# Reading a nanobody interface on a DUF424 protein

The nanobody covered a patch of beta strands, with a neighbouring helix and loops, on a DUF424 domain-containing protein from unclassified Candidatus Micrarchaeota. Every structure and outcome here came from prediction, and no binding was measured.

Target sequence: MKTTSARSDDMYLKLHEQGKDRVIALCDRELLGGIFKQGQLCLDLKKHRSFYEGELCTEEEAMPKLEGFASINAVGKKSISFLKKAGLLKGLGILIQGVPHAQVYRVKI

Starting nanobody: QVQLVESGGGLVQPGRSLRLSCAASGYSVFAYQNAWYRQAPGKQRELVASILPAGSTIYADSVKGRFTISRDNGKNTVYLQMNSLKPEDTAVYYCNVAGGDYWGQGTQVTVSS

Co-folded model of the target and the binder:
Amino acid sequence: MKTTSARSDDMYLKLHEQGKDRVIALCDRELLGGIFKQGQLCLDLKKHRSFYEGELCTEEEAMPKLEGFASINAVGKKSISFLKKAGLLKGLGILIQGVPHAQVYRVKI
Amino acid sequence: QVQLVESGGGLVQPGRSLRLSCAASGYSVFAYQNAWYRQAPGKQRELVASILPAGSTIYADSVKGRFTISRDNGKNTVYLQMNSLKPEDTAVYYCNVAGGDYWGQGTQVTVSS
């Protein structure tokens, strides 16, 4: 266990593995359990809490955990910013009630 | 390498049900967004339903409450349960991954008395 800066605990990170496929969920700490709607779009982090609620990580702690991902599913400005800094995402994905939501695939189909 | 094979279509009377299957290979249905589209004669292909890796689903308004998308990650298969079928649901149904270029040959659904 390593000490972190005063900005630790910015994101939840959860690794989901099935066979060789690593699916990573990232969610800004403050968004978990929220429900965000805009038009016909719904981002329900209460219903899908178990997909996103993993280990609280700083960016420094999260970076090595991204190794070998098949896909990353990210919610929130902090999580999206982290992926942009890591060179894995351009833009903001889809905004739902001001909350960005994006999916990143290692191999684009 | 990516292949999608739809099955389960047929001719049914209004009000009946059908279950479509999409057997996927070359990728994991667990790791990617999967979707069903349909195309009626003379119309553009339209989204029917999608399921995200998180398990969340999106439906076209015309099918909401009647159709259910699901997946079986162990069988690498995506399903579309179609209840209370109407003549306007008549179309060729296609599965698709991540909005990309891979499509199956489709399966015909015809709802007619």

Numbering runs sequentially along each chain, without an antibody scheme. Substitutions always refer to the binder, and each mutant was built on and compared with the working design, the best one so far.

## The CDR loops on the target's strands and tail

G100R replaced a CDR3 glycine that only grazed target I109, at the C terminus. Predicted binding was reduced. The arginine packed against I109, and binder S28 and F30 gained contacts with target D21 and F51, but binder Y32 lost its hydrogen bond to the target V107 backbone. That bond may have been worth more than the added packing.

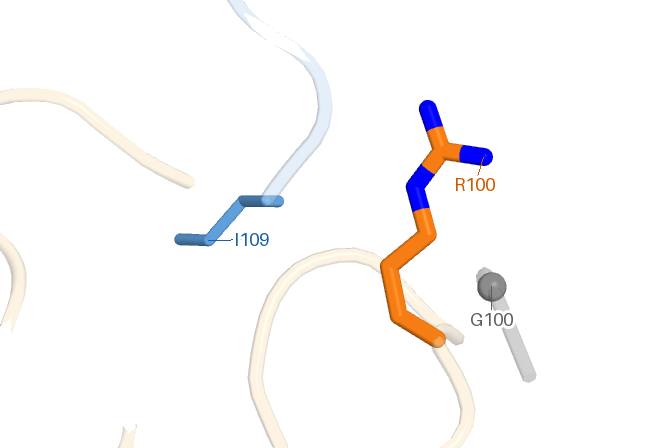
G100R beside target I109, with the old side chain in gray, the new one in orange and target residues in blue. These views use one predicted model apiece and draw its polar contacts as dashes; the text follows the consensus of the predictions, so the two can differ.

A31H changed a CDR1 alanine whose backbone hydrogen-bonded to target S71. Computed binding went down sharply, and the model could not place the binder reliably. A backbone held so close to a strand probably left little room for a ring.

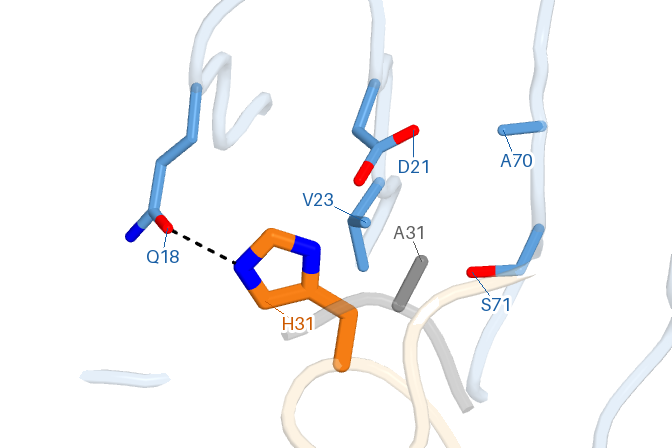
A31H with target Q18, D21, V23, A70 and S71.

In S28N+F30Q+P53I, the serine had brushed target D21, the phenylalanine had lain against H16, Q18 and V23, and the CDR2 proline had rested on target N73. Predicted binding was greatly reduced, with no dependable pose. Losing the aromatic ring was a plausible cause, though the substitutions could not be separated.

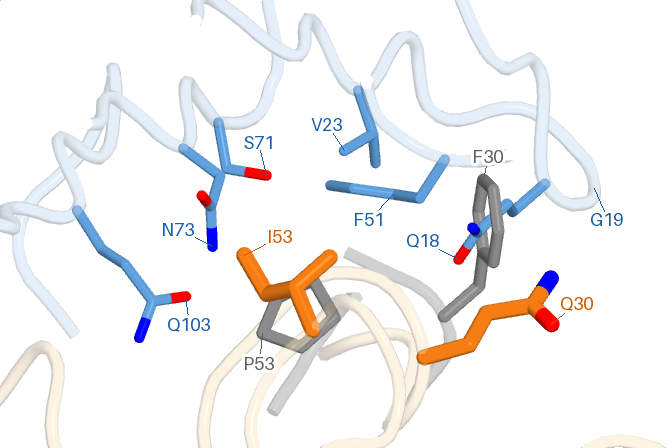
P53I and F30Q near target Q18, V23, F51, S71, N73 and Q103.

P53Y+G55S+Y102L altered the same proline, a glycine at the fringe of target H48, and a CDR3 tyrosine packed on target I109. Computed binding went down. The binder shifted, with Y53 against target I94, H101 and A102, S55 hydrogen-bonded to H48, and L102 lacking a steady partner. The bulky tyrosine may have displaced CDR2, or the leucine may have loosened the hold on I109.

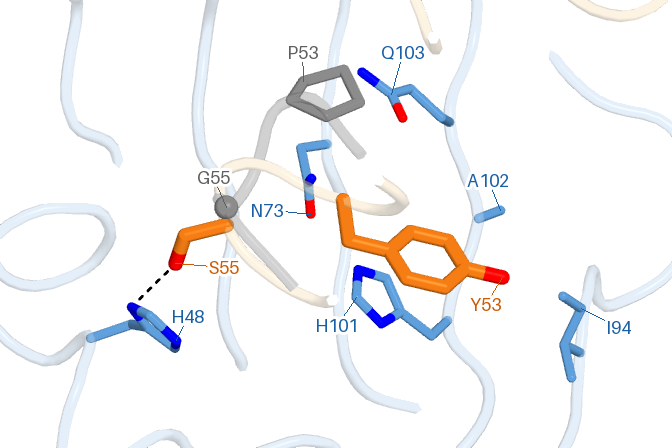
P53Y and G55S with target H48, N73, I94, H101, A102 and Q103, the old binder laid onto the new pose.

Y32E exchanged the CDR1 tyrosine that packed on target Y105 and I109 and hydrogen-bonded to the V107 backbone. Predicted binding was heavily reduced, and no trustworthy complex emerged. Glutamate offers neither a ring nor a hydroxyl donor, and its charge probably suited these hydrophobic neighbours poorly.

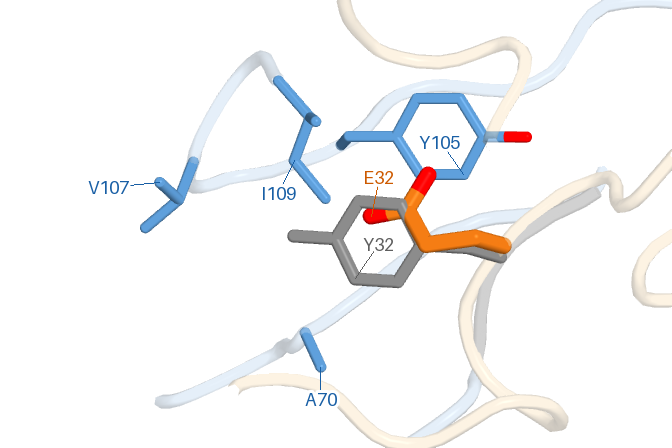
Y32E with target A70, Y105, V107 and I109, the mutant laid onto the earlier pose.

F30L swapped the ring lying across target H16, Q18 and V23 for an aliphatic side chain. Computed binding went down steeply, leaving the pose uncertain. Hydrophobicity alone was evidently insufficient, suggesting that this strand surface needed a broad, flat partner.

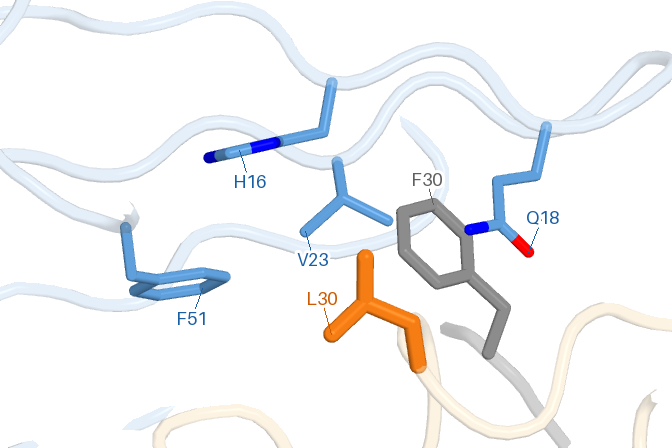
F30L with target H16, Q18, V23 and F51.

## The polar centre and its flanks

Q33E+L52I+P53N involved a glutamine hydrogen-bonded to target Q103 and, through the backbone, to Y105; a leucine just reaching H101 and Q103; and the proline on target N73. Predicted binding was improved, and this became the working design. Binder N53 hydrogen-bonded to target S71, N73 and Q103 while packing on V23, F51 and N73. Binder I52 packed on Q103, and E33 kept only the backbone bond. Elsewhere, binder F30 reached target F51, while the binder's own N73 lost a backbone bond to Q18. An amide that both donates and accepts hydrogen bonds likely suited this polar cluster better than proline, although it was not tested alone.

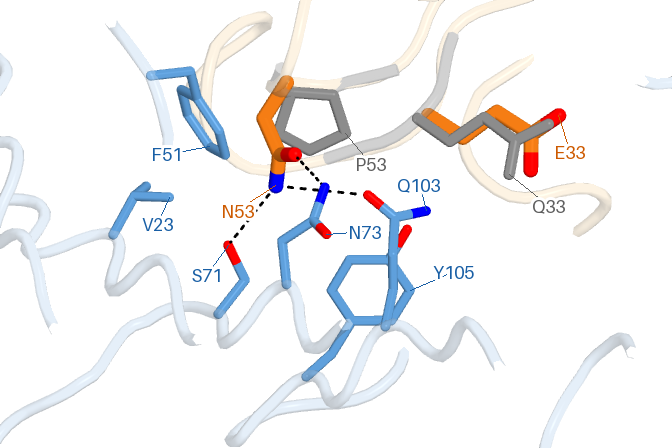
P53N and Q33E with target V23, F51, S71, N73, Q103 and Y105.

S56K lengthened a CDR2 serine that lay at the edge of target H48. Computed binding went down. The lysine hydrogen-bonded to the target C42 backbone, but binder F30 and A54 lost their packing on the helix residues F51 and Y52, respectively, and binder D61 lost a bond to target Q40. The new bond seemed a poor trade for contact with the helix.

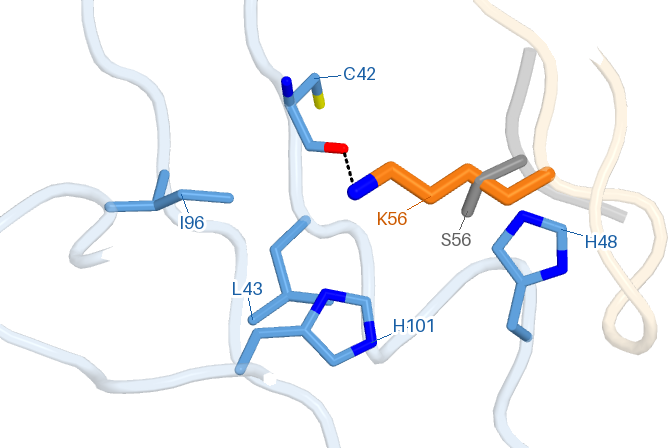
S56K with target C42, L43, H48, I96 and H101.

F30S+N53S+A54Y replaced the ring on the target's strands, the asparagine in its polar cluster, and an alanine that packed on target F51 and Y52 with a backbone bond to H48. Predicted binding was strongly reduced, without a credible pose. Given F30L, losing the ring might have been enough, so little could be inferred about the other positions.

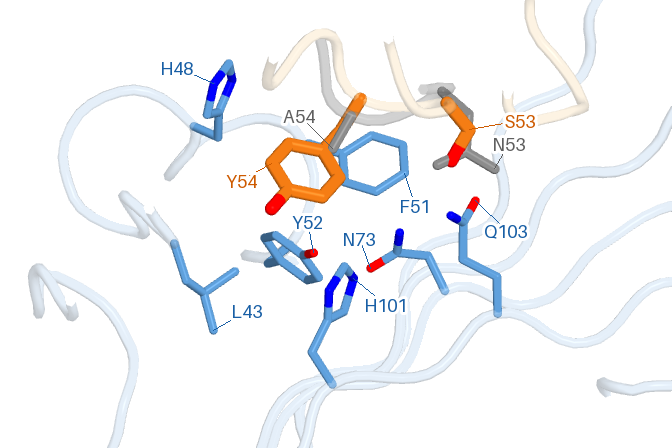
A54Y and N53S with target L43, H48, F51, Y52, N73, H101 and Q103.

V97I enlarged a CDR3 valine packed against target I109. Predicted binding was essentially unchanged, and the valine stayed. Isoleucine made the same contact, so its extra carbon apparently added little.

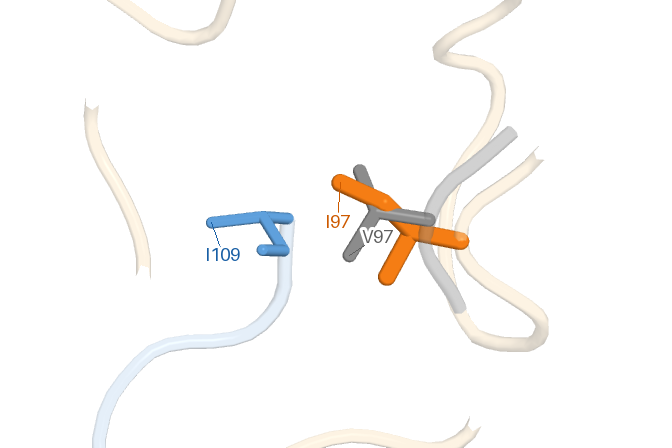
V97I beside target I109.

Y27S shortened a CDR1 tyrosine that also packed on target I109. Computed binding went down a long way, and the binder's placement became unreliable. The ring probably helped enclose I109, and may also have supported the shape of CDR1.

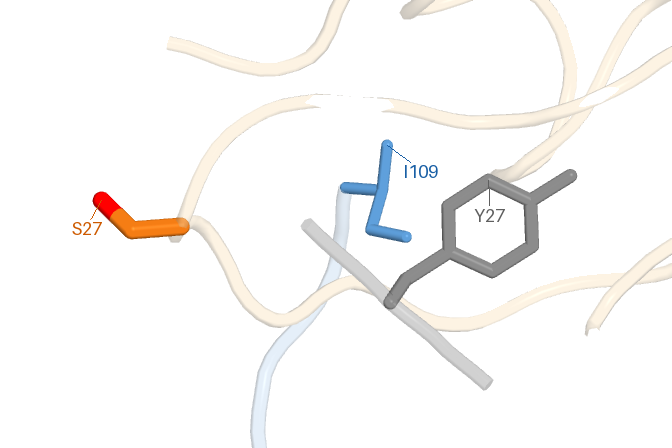
Y27S beside target I109, the mutant laid onto the earlier pose.

I52S put a small polar residue where isoleucine had packed on target Q103. Predicted binding was improved, and the serine was carried forward. It made only glancing contact with target N73 and Q103. Binder F30 gained target E17, S56 settled on H48, and binder N73 regained its bond to Q18, while the binder's S28, F30 and E33 lost links to D21, F51 and Y105, respectively. These mixed changes did not clearly explain the gain; less bulk may have let the loops seat better.

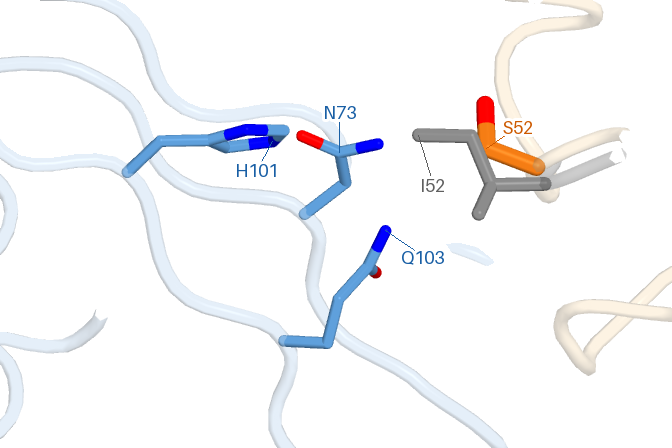
I52S with target N73, H101 and Q103.

## The rim, from the tail to the helix

Y27N+F30L+G100R changed the tyrosine and glycine next to target I109, along with the phenylalanine now spanning H16, E17, Q18, D21 and V23. Predicted binding was severely reduced, and no pose was convincing. This agreed with the earlier single substitutions at these positions.

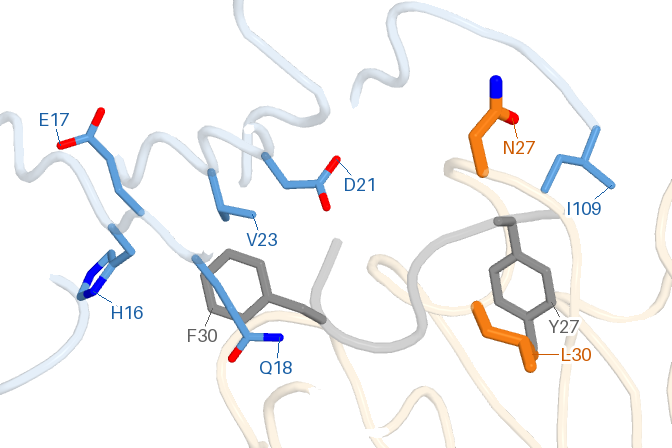
F30L and Y27N with target H16, E17, Q18, D21, V23 and I109, the mutant laid onto the earlier pose.

I58F introduced a ring at a CDR2 position with no lasting target contact. Predicted binding was about unchanged, so the isoleucine remained. The ring packed on target Q40 and L41, and binder E33 bonded to Q103 and Y105, yet these additions brought no clear benefit.

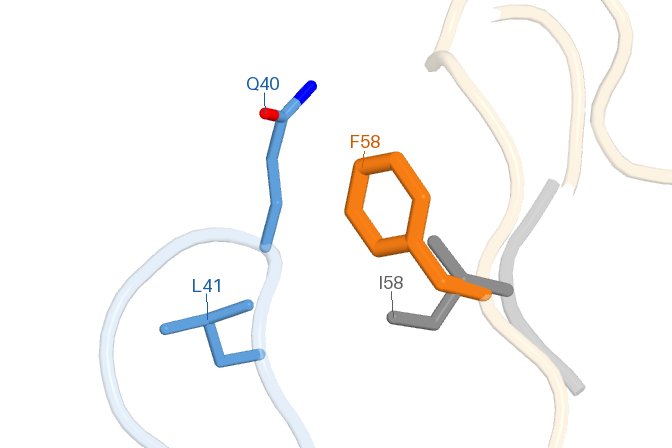
I58F with target Q40 and L41.

Y27R+F30T+A98P replaced the tyrosine on target I109, the phenylalanine on the strands, and a CDR3 alanine skimming target Y105. Computed binding went down drastically, with the pose unresolved. Removing both rings was the likely cause, though proline might also have distorted CDR3.

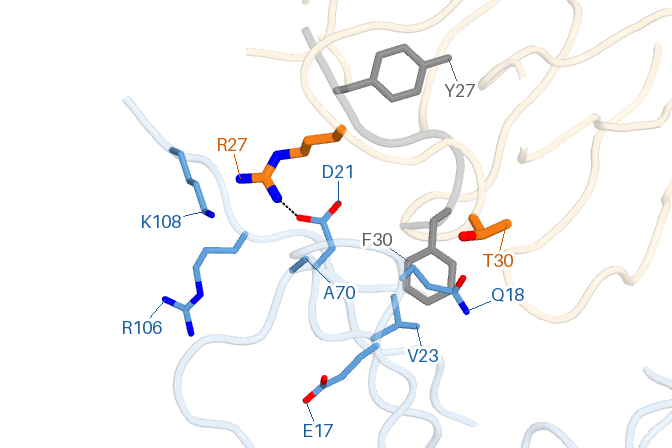
F30T and Y27R with target E17, Q18, D21, V23, A70, R106 and K108.

N53P+S56L+A98G altered the asparagine bonded to target S71, N73 and Q103, the serine on H48, and the alanine near Y105. Predicted binding was greatly reduced. The proline merely packed on Q103, the leucine lay against target L43, and the glycine had no steady contact. Fresh packing by binder A54 and I58 did not compensate. The lost hydrogen bonds were the likeliest reason, but all three substitutions could have contributed.

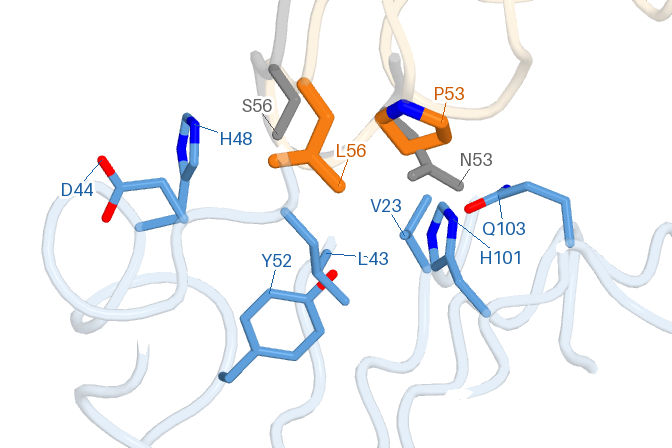
N53P and S56L with target V23, L43, D44, H48, Y52, H101 and Q103.

S56I placed a branched hydrophobic side chain where serine had rested on target H48. Computed binding went up, and the substitution was kept. Isoleucine packed on both H48 and the helix residue Y52, binder E33 bonded to Q103 and Y105 again, and N53 added packing on target N73. Its compact shape probably fitted these rings, whereas lysine had reached toward C42 and leucine, in its triple mutant, toward L43.

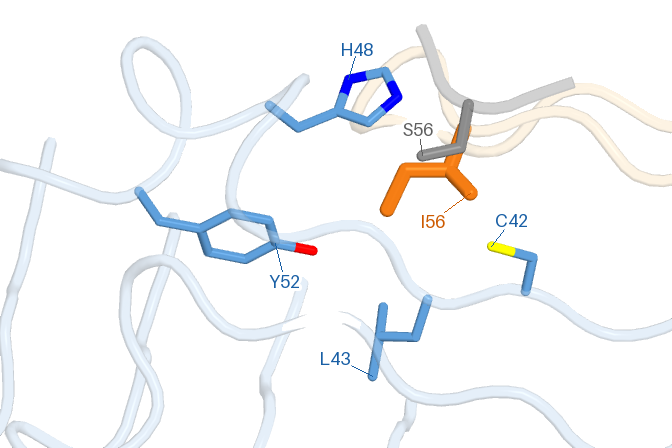
S56I with target C42, L43, H48 and Y52.

## What this target wants

The best design carried Q33E+L52S+P53N+S56I relative to the start. Its predicted binding was greatly improved, and its interface was modelled with confidence.

Final nanobody: QVQLVESGGGLVQPGRSLRLSCAASGYSVFAYENAWYRQAPGKQRELVASISNAGITIYADSVKGRFTISRDNGKNTVYLQMNSLKPEDTAVYYCNVAGGDYWGQGTQVTVSS

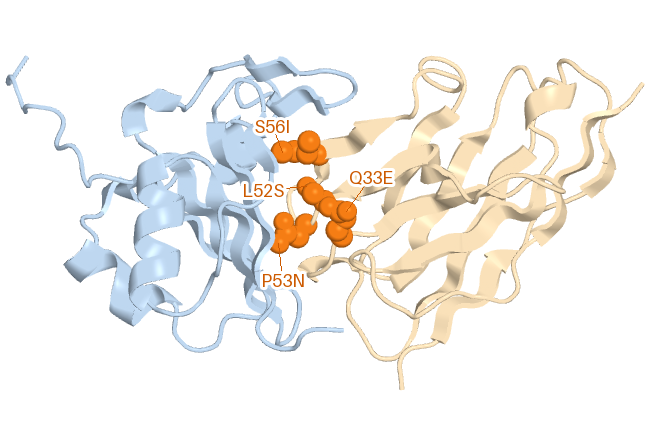
The final complex, with the target in pale blue, the binder in pale orange and the side chains that differ from the start as orange spheres.

The predictions favored keeping the CDR1 aromatics: F30 across the target's H16 to V23 region, Y27 on I109, and Y32 on Y105 and I109 with its bond to the V107 backbone. Binder position 31 did better with alanine than histidine. In CDR2, they favored a small serine at 52, isoleucine at 56 against target H48 and Y52, and asparagine at 53 facing target S71, N73 and Q103, although the asparagine, like E33, was never tested in isolation.

The changes to avoid were stripping those rings, crowding position 31, and putting arginine at 100 or lysine at 56. Extra hydrophobic bulk at 58 or 97 offered no predicted advantage, so a new contact was not by itself a reason to keep a substitution.